Reading a nanobody interface on a DUF6968 protein

The surface covered by the nanobody has two parts: a strand with its adjoining loop, and a helix carrying hydrophobic side chains followed by acidic ones. It belongs to a DUF6968 domain-containing protein from Asticcacaulis. The structures here are computed, and every change in binding reflects how a prediction model rates the interface, with nothing measured.

Target sequence: MARGPMNTVVVRERLYAAYPGQTPFEVIVEIGTPYAFEGGDSEWVCPVSIPALNYTDQQVHGGSALQALCLALCMVRMHLTLVRDEGGRLSYTANGEDDYDIVSSFGLSDVSQNTN

Starting nanobody: QVQLVQSGGGLVQAGGSLRLSCAASVRDFRIKKMGWYRQAPGKQRELVADIFSEDGRSYADSGKGRFTISRDNAKNTVYLQMNRLKPEDTAVYYCHALFVFGTIREAWGQGTQVTVSS

This is the structural model for those sequences.
Amino acid sequence: MARGPMNTVVVRERLYAAYPGQTPFEVIVEIGTPYAFEGGDSEWVCPVSIPALNYTDQQVHGGSALQALCLALCMVRMHLTLVRDEGGRLSYTANGEDDYDIVSSFGLSDVSQNTN
Amino acid sequence: QVQLVQSGGGLVQAGGSLRLSCAASVRDFRIKKMGWYRQAPGKQRELVADIFSEDGRSYADSGKGRFTISRDNAKNTVYLQMNRLKPEDTAVYYCHALFVFGTIREAWGQGTQVTVSS
């Protein structure tokens, strides 16, 4: 009954990544409920885990629950983008069918000037 | 390309402290995130801590409460303060950065050995 940093998962997304000539591997993204940090005044923490990308059990700090969650989402987006920009392909299926579109999934489709 | 030059590290007794630094040689690149990974013998490289825009920071559970990441934006330098070091912290520590040059790119430092003896 222990409650760790990921005691309530608000996002769990199963994806697959594949680099050219390699077998696809599973990428599971988990984001937990932001919680108030005991050791800090007005500090919040959002747990994030993407084990396949070596981003396991990370505690993202922010000045509010909202900010901690937003920074956690930014971290996830950046790591997935790195996979794609290094030549990897993201998909919802193990065989590379049903492309996963980072921009659309993160709601950035109407931001024409965002190169960051 | 971006070059990351690390300093710090070495041998320290358990309970001791070390401070790692990593300077980025950037002039026309925009750094999105800098931080530290570590790799112990026989293990996969793991993220220890990172810092990005507007002081957003993350820490791995293994260093929680003992490690602090900070940044000097004027020097494009990131520091990792490691306190109450344990033998389990023994690893090669690599500076890492994500930056924009057309697309998102990454750079790695040369690595520095941290050895914690009991």

Numbering runs sequentially along each chain, without an antibody scheme. At the start, nanobody residues 57 to 61 run beside the target's strand, while Lys33, Phe52 and CDR3 meet the helix. All mutations are in the nanobody, and each round is compared with the baseline, the best design so far.

Round 1. What happens with methionine in place of Tyr59, glutamine in place of Ile104 and tyrosine in place of Glu106?

Result: predicted binding is much weaker. In the baseline, Tyr59 lies against the target's His61 and Ile104 against its Thr81. Losing the ring or making position 104 polar could be costly, but the variant has no reliable pose to inspect.

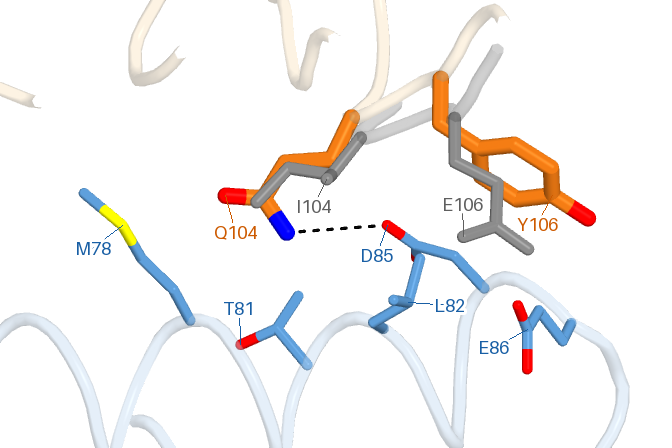
Glutamine in place of Ile104 and tyrosine in place of Glu106 near target Thr81, Asp85 and Glu86, with old side chains gray, new ones orange and target residues blue. These views use one predicted model apiece and draw its polar contacts as dashes; the discussion ignores those that don't recur across predictions.

Round 2. How does the design fare with alanine in place of Ser58 and phenylalanine in place of Tyr59?

Result: predicted binding becomes much weaker, and the model cannot place the nanobody with confidence. Each mutation removes a hydroxyl. Ser58 hydrogen-bonds to the target's Tyr55, which an alanine side chain cannot do, making it the likelier cause.

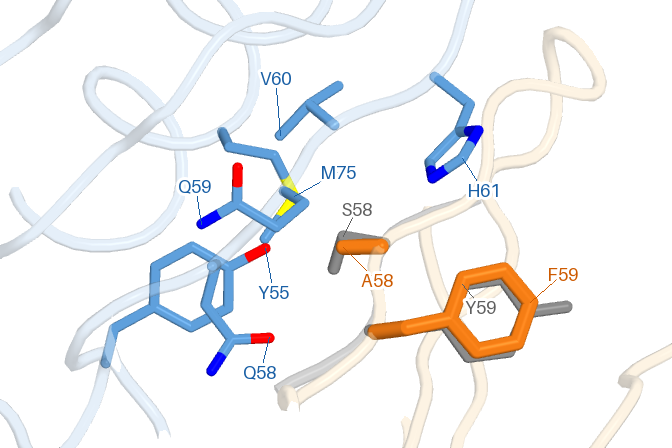
Alanine in place of Ser58 and phenylalanine in place of Tyr59, with target Tyr55, Val60 and His61.

Round 3. What follows from tyrosine in place of Asp50, lysine in place of Phe52 and phenylalanine in place of Leu98?

Result: much weaker predicted binding, with no dependable pose. Phe52 rests on the target's Leu71, Cys74 and Met75, a greasy patch that probably suits a charge poorly. The new rings at 50 and 98 may also crowd the helix.

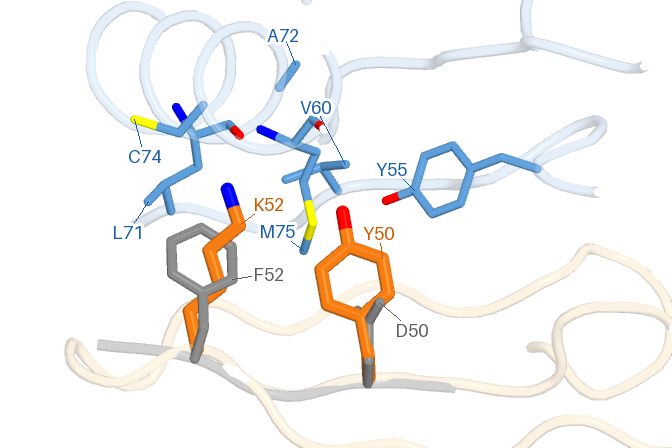
Lysine in place of Phe52 and tyrosine in place of Asp50, overlaid on the baseline pose near target Tyr55, Leu71 and Met75.

Round 4. What about glutamine in place of Arg30, isoleucine in place of Phe52 and histidine in place of Glu106?

Result: predicted binding is weaker, and the placement is uncertain. Arg30 only grazes the target, so suspicion falls more on position 52. Isoleucine stays hydrophobic but may cover the target's Leu71 and Met75 less well than a flat ring.

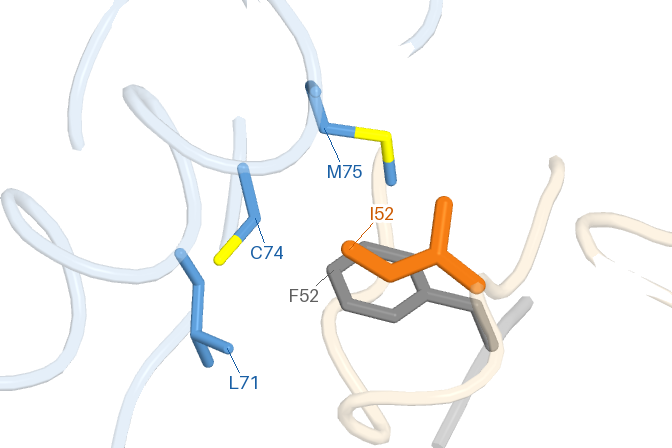
Isoleucine in place of Phe52, with target Leu71, Cys74 and Met75.

Round 5. What is the effect of alanine in place of Lys33, leucine in place of Phe52 and threonine in place of Arg57?

Result: the prediction is for much weaker binding. Lys33 lies along the target's Met75 and Met78, so shrinking it together with Phe52 plausibly leaves the helix poorly covered. No trustworthy pose is available to check this.

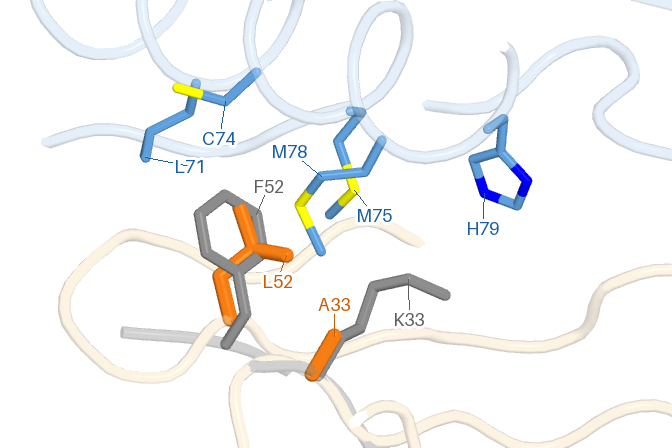
Leucine in place of Phe52 and alanine in place of Lys33, overlaid on the baseline pose near target Leu71, Met75 and Met78.

Round 6. What happens with lysine in place of Thr103 and arginine in place of Glu106?

Result: predicted binding is stronger, and this becomes the baseline. Glu106 sat near the target's Glu86, pairing like charges. Arg106 forms a salt bridge with that glutamate and leans on the target's Leu82, while Lys103 keeps the contact with its Asp85. Positive charge appears to suit this acidic end of the helix. Elsewhere, nanobody Ile104 reaches target Leu82, and Arg45 gains a backbone hydrogen bond with target Asn54.

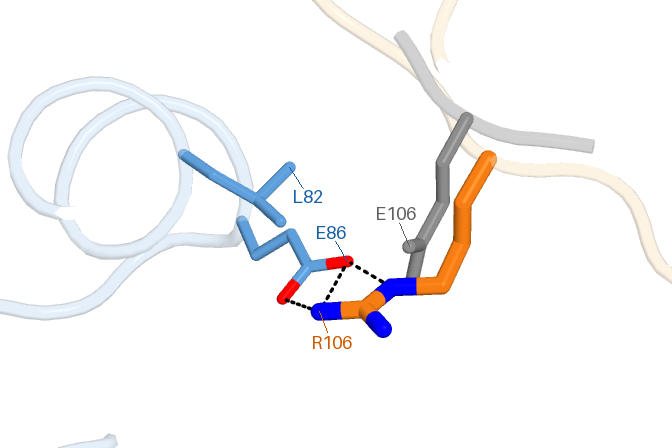
Arginine in place of Glu106, with target Leu82 and Glu86.

Round 7. How does the design fare with glycine in place of Ser53 and leucine in place of Ile104?

Result: stronger predicted binding, so both mutations carry forward. Gly53 gives up a faint contact with the target's Leu71. Like isoleucine, Leu104 touches the target's Thr81, Leu82 and Asp85 and makes a backbone hydrogen bond to Asp85. Nanobody Lys103 now bonds to the backbone of that aspartate, suggesting that CDR3 settles better.

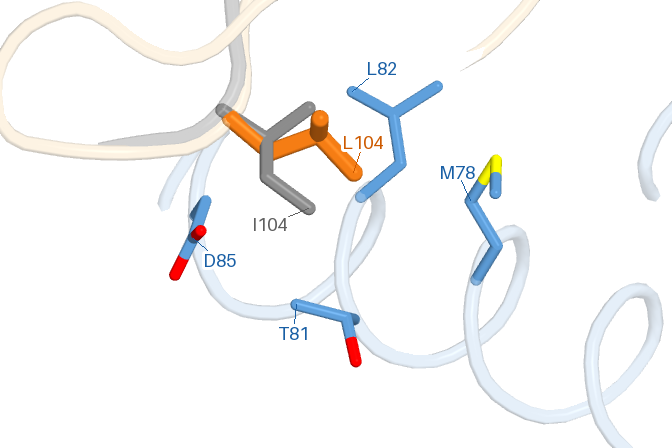
Leucine in place of Ile104, with target Thr81, Leu82 and Asp85.

Round 8. What follows from valine in place of Lys33 and lysine in place of Arg57?

Result: predicted binding is essentially unchanged, and the baseline stays. Val33 still meets the target's Met75 and Met78, so that contact seems to need no charge. Lys57 keeps the backbone hydrogen bond with target His61. The salt bridge from Arg106 to target Glu86 drops out.

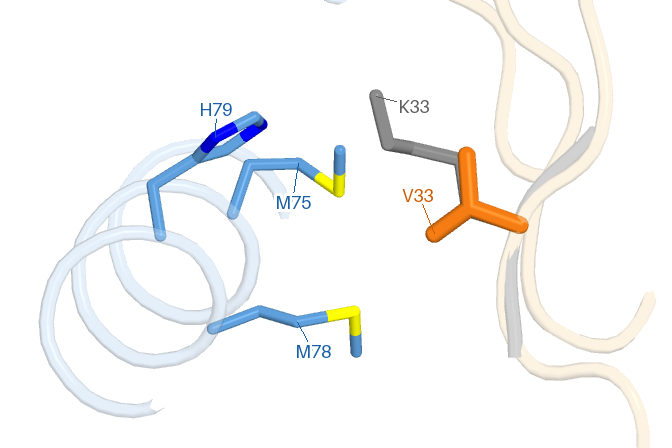
Valine in place of Lys33, with target Met75, Met78 and His79.

Round 9. What about tyrosine in place of Phe52, alanine in place of Ser58 and tryptophan in place of Arg106?

Result: predicted binding turns much weaker, without a settled pose. The mutations bring a hydroxyl to the target's hydrophobic Leu71 and Met75, remove the hydroxyl that bonds to its Tyr55 and Gln58, and remove the charge facing its Glu86. Any of these could matter.

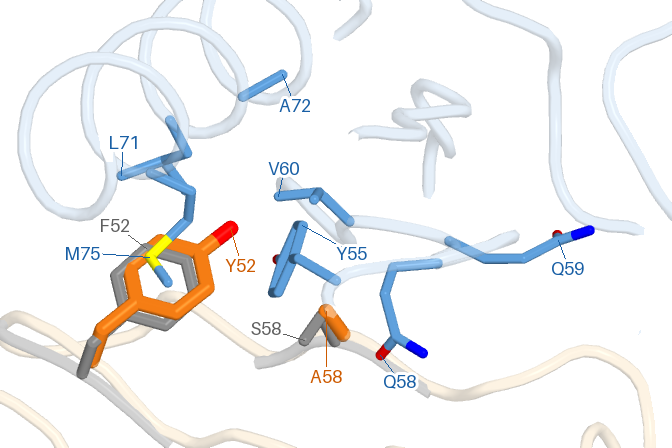
Tyrosine in place of Phe52 and alanine in place of Ser58, overlaid on the baseline pose near target Tyr55, Gln58 and Leu71.

Round 10. What is the effect of isoleucine in place of Ser58 and tryptophan in place of Leu98?

Result: binding is predicted to be much weaker. Ile58 touches the target's Gln58, Val60 and Met75 but loses serine's hydrogen bonds to its Tyr55 and Gln58. Trp98 adds target His79 to the contacts with Met78 and Leu82, while nanobody Lys33 loses Met78. The added bulk apparently cannot make up for the lost polar bonds, and may itself disturb the fit.

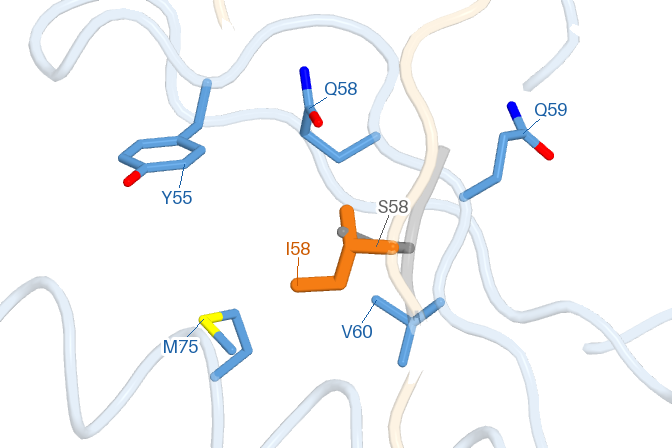
Isoleucine in place of Ser58, with target Tyr55, Gln58, Val60 and Met75.

Round 11. What happens with valine in place of Lys33, aspartate in place of Ser58 and methionine in place of Leu98?

Result: predicted binding grows stronger, giving a new baseline. Asp58 loses the bond to target Gln58 but both hydrogen-bonds to and rests against target Tyr55, still touching Val60. A carboxylate is a good acceptor for a tyrosine hydroxyl. Met98 trades target Met78 for His79 and keeps Leu82, Val33 retains both target methionines, and the Arg106 salt bridge lapses. Since valine was part of a neutral round, positions 58 and 98 seem likelier sources of the gain.

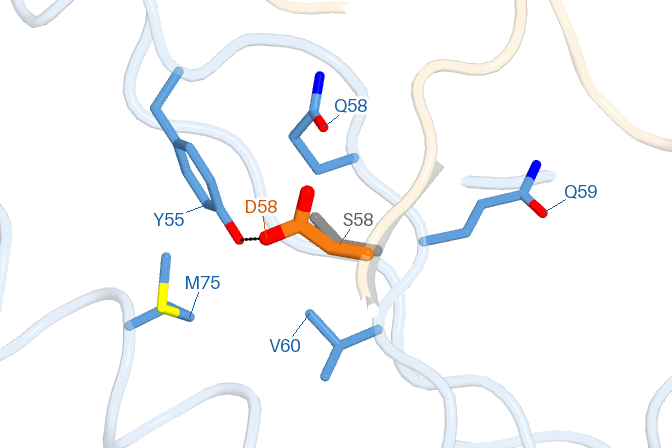
Aspartate in place of Ser58, with target Tyr55, Gln58 and Val60.

Round 12. How does the design fare with glutamate in place of Asp50, isoleucine in place of Val100 and arginine in place of Lys103?

Result: weaker predicted binding. Ile100 and Arg103 keep their predecessors' contacts with target Ser112 and Asp85, respectively. Asp50 sat against target Met75, whereas the longer Glu50 only brushes it, and Val33 loses target Met78. Looser packing may explain the decline, which comes even though the Arg106 salt bridge returns.

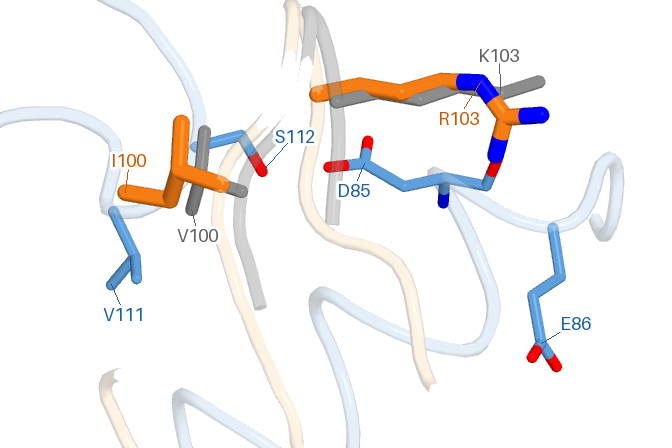
Arginine in place of Lys103 and isoleucine in place of Val100, with target Asp85 and Ser112.

Round 13. What follows from asparagine in place of Asp58, lysine in place of Tyr59 and lysine in place of Leu104?

Result: predicted binding is much weaker, and no reliable arrangement emerges. Asparagine can still hydrogen-bond, but lacks aspartate's charge. The lysines replace a ring lying against the target's His61 and a leucine nestled among its Met78, Thr81 and Leu82, so lost packing is also plausible.

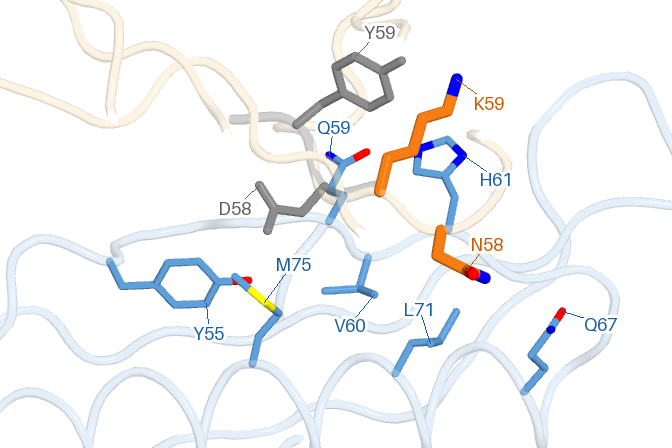
Asparagine in place of Asp58 and lysine in place of Tyr59, overlaid on the baseline pose near target Tyr55, Gln59 and His61.

Round 14. What about valine in place of Phe52, proline in place of Gly56 and leucine in place of Asp58?

Result: the model predicts much weaker binding and is unsure of the pose. Valine offers less surface to the target's Leu71 and Met75, and a leucine side chain cannot hydrogen-bond to its Tyr55. Proline may also strain CDR2 where glycine allowed flexibility.

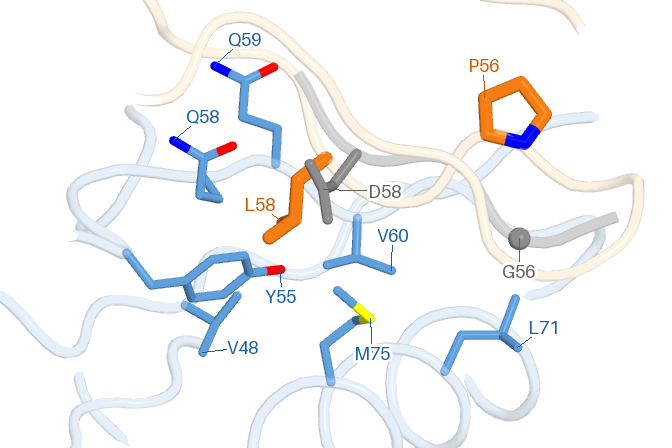
Leucine in place of Asp58 and proline in place of Gly56, overlaid on the baseline pose near target Tyr55, Val60 and Leu71.

Round 15. What is the effect of alanine in place of Phe29, isoleucine in place of Arg30 and lysine in place of Arg57?

Result: predicted binding is stronger, and all three join the baseline. Neither Ala29 nor Ile30 holds a steady contact with the target, and Arg30 had only skimmed its Asn114. Lys57 preserves the backbone bond with target His61. The salt bridge from Arg106 to target Glu86 reappears, but contacts at the mutated sites do not explain the gain.

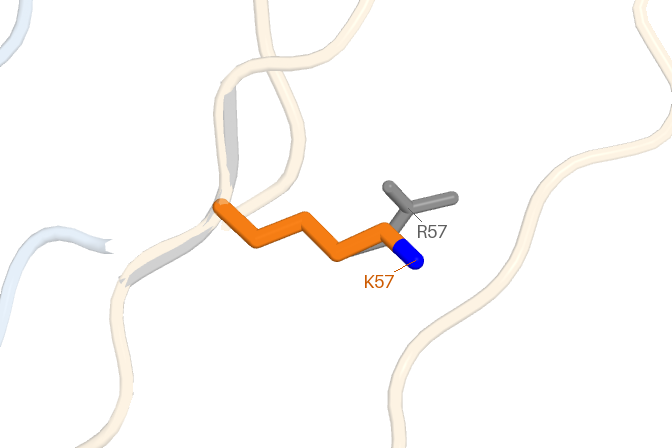
Lysine in place of Arg57, with no target residue near enough to be drawn.

Round 16. What happens with tyrosine in place of Phe52, asparagine in place of Gly56 and leucine in place of Asp58?

Result: much weaker binding is predicted, with the nanobody's position unresolved. Even without proline at 56, a polar tip beside the target's Leu71 and a nonpolar side chain facing its Tyr55 accompany a large loss. Both plausibly mismatch their surroundings, though Asn56 could contribute too.

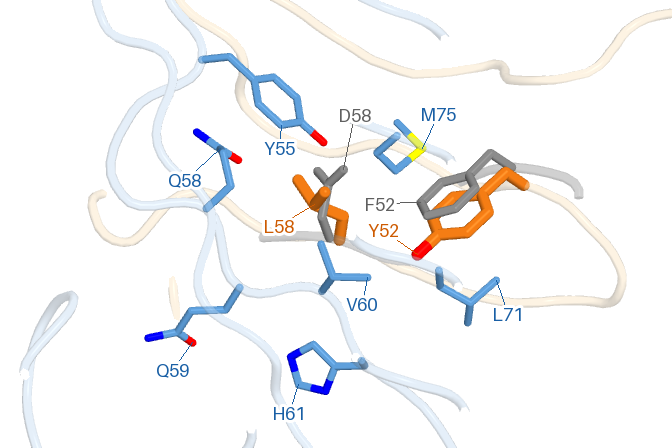
Leucine in place of Asp58 and tyrosine in place of Phe52, with target Tyr55, Leu71 and Met75.

Round 17. How does the design fare with leucine in place of Phe52, threonine in place of Lys57 and threonine in place of Val100?

Result: predicted binding comes out weaker. Leu52 keeps the target's Leu71 and Met75 and adds its Cys74, Thr57 keeps the backbone bond with its His61, and position 100 stays clear of the target. However, Lys103 loses its hydrogen bond to target Asp85, and Leu104 no longer rests on that residue. The mutations may loosen CDR3 indirectly.

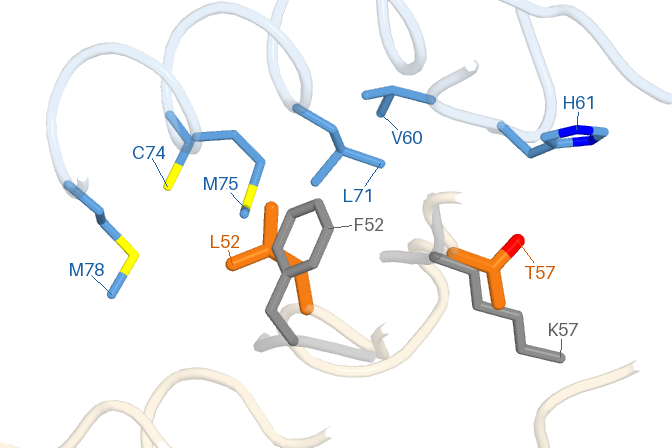
Leucine in place of Phe52 and threonine in place of Lys57, with target His61, Leu71, Cys74 and Met75.

Round 18. What follows from alanine in place of Phe52, proline in place of Gly56 and glycine in place of Leu104?

Result: predicted binding is much weaker, and the model finds no convincing pose. The variant strips away the ring covering the target's Leu71 and Met75 and the leucine covering its Met78, Thr81 and Leu82. That probably loosens both ends of the helix contact, with proline a possible further burden.

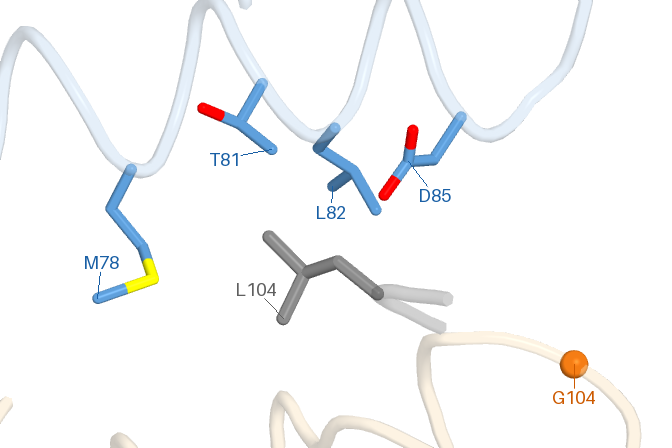
Glycine in place of Leu104, overlaid on the baseline pose near target Met78, Thr81, Leu82 and Asp85.

The best design is the baseline from round 15, combining the mutations of rounds 6, 7, 11 and 15. Its modelled interface is confident, and its predicted binding is much stronger than at the start.

Final nanobody: QVQLVQSGGGLVQAGGSLRLSCAASVRDAIIKVMGWYRQAPGKQRELVADIFGEDGKDYADSGKGRFTISRDNAKNTVYLQMNRLKPEDTAVYYCHAMFVFGKLRRAWGQGTQVTVSS

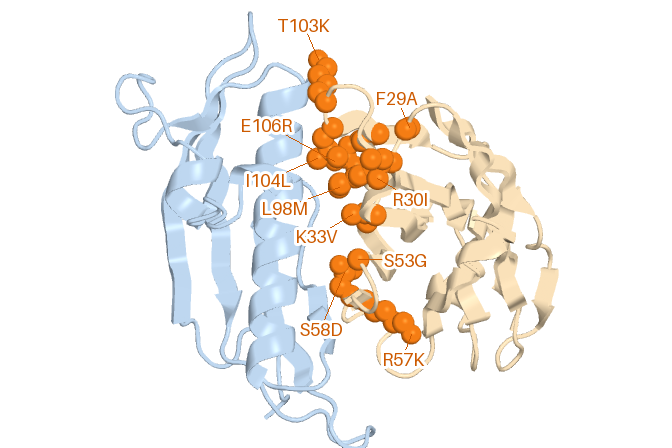
The whole final complex, with the target pale blue, the nanobody pale orange and side chains that differ from the start as orange spheres.

What does this target want from a binder? Mutations always came in groups, so these preferences are inferred. Along the target's strand and loop, the predictions favor backbone pairing of nanobody residues 57, 59 and 61 with target His61, Gln59 and Asp57. They favor keeping Tyr59 against His61, with a small hydrogen-bonding side chain at 58 facing target Tyr55. Aspartate and serine both serve, while variants with asparagine or a nonpolar residue there do poorly.

On the helix, the predictions favor hydrophobic cover: Phe52 over target Leu71 and Met75, Val33 over Met75 and Met78, Met98 over His79 and Leu82, and Leu104 among Met78, Thr81 and Leu82. At the acidic end they favor Lys103 and Arg106 facing target Asp85 and Glu86, although the salt bridge comes and goes.

They weigh against replacing Phe52, Gly56 or Tyr59, putting large rings at 98, and making 104 polar or tiny. Every variant carrying one of those changes has weaker predicted binding than its baseline.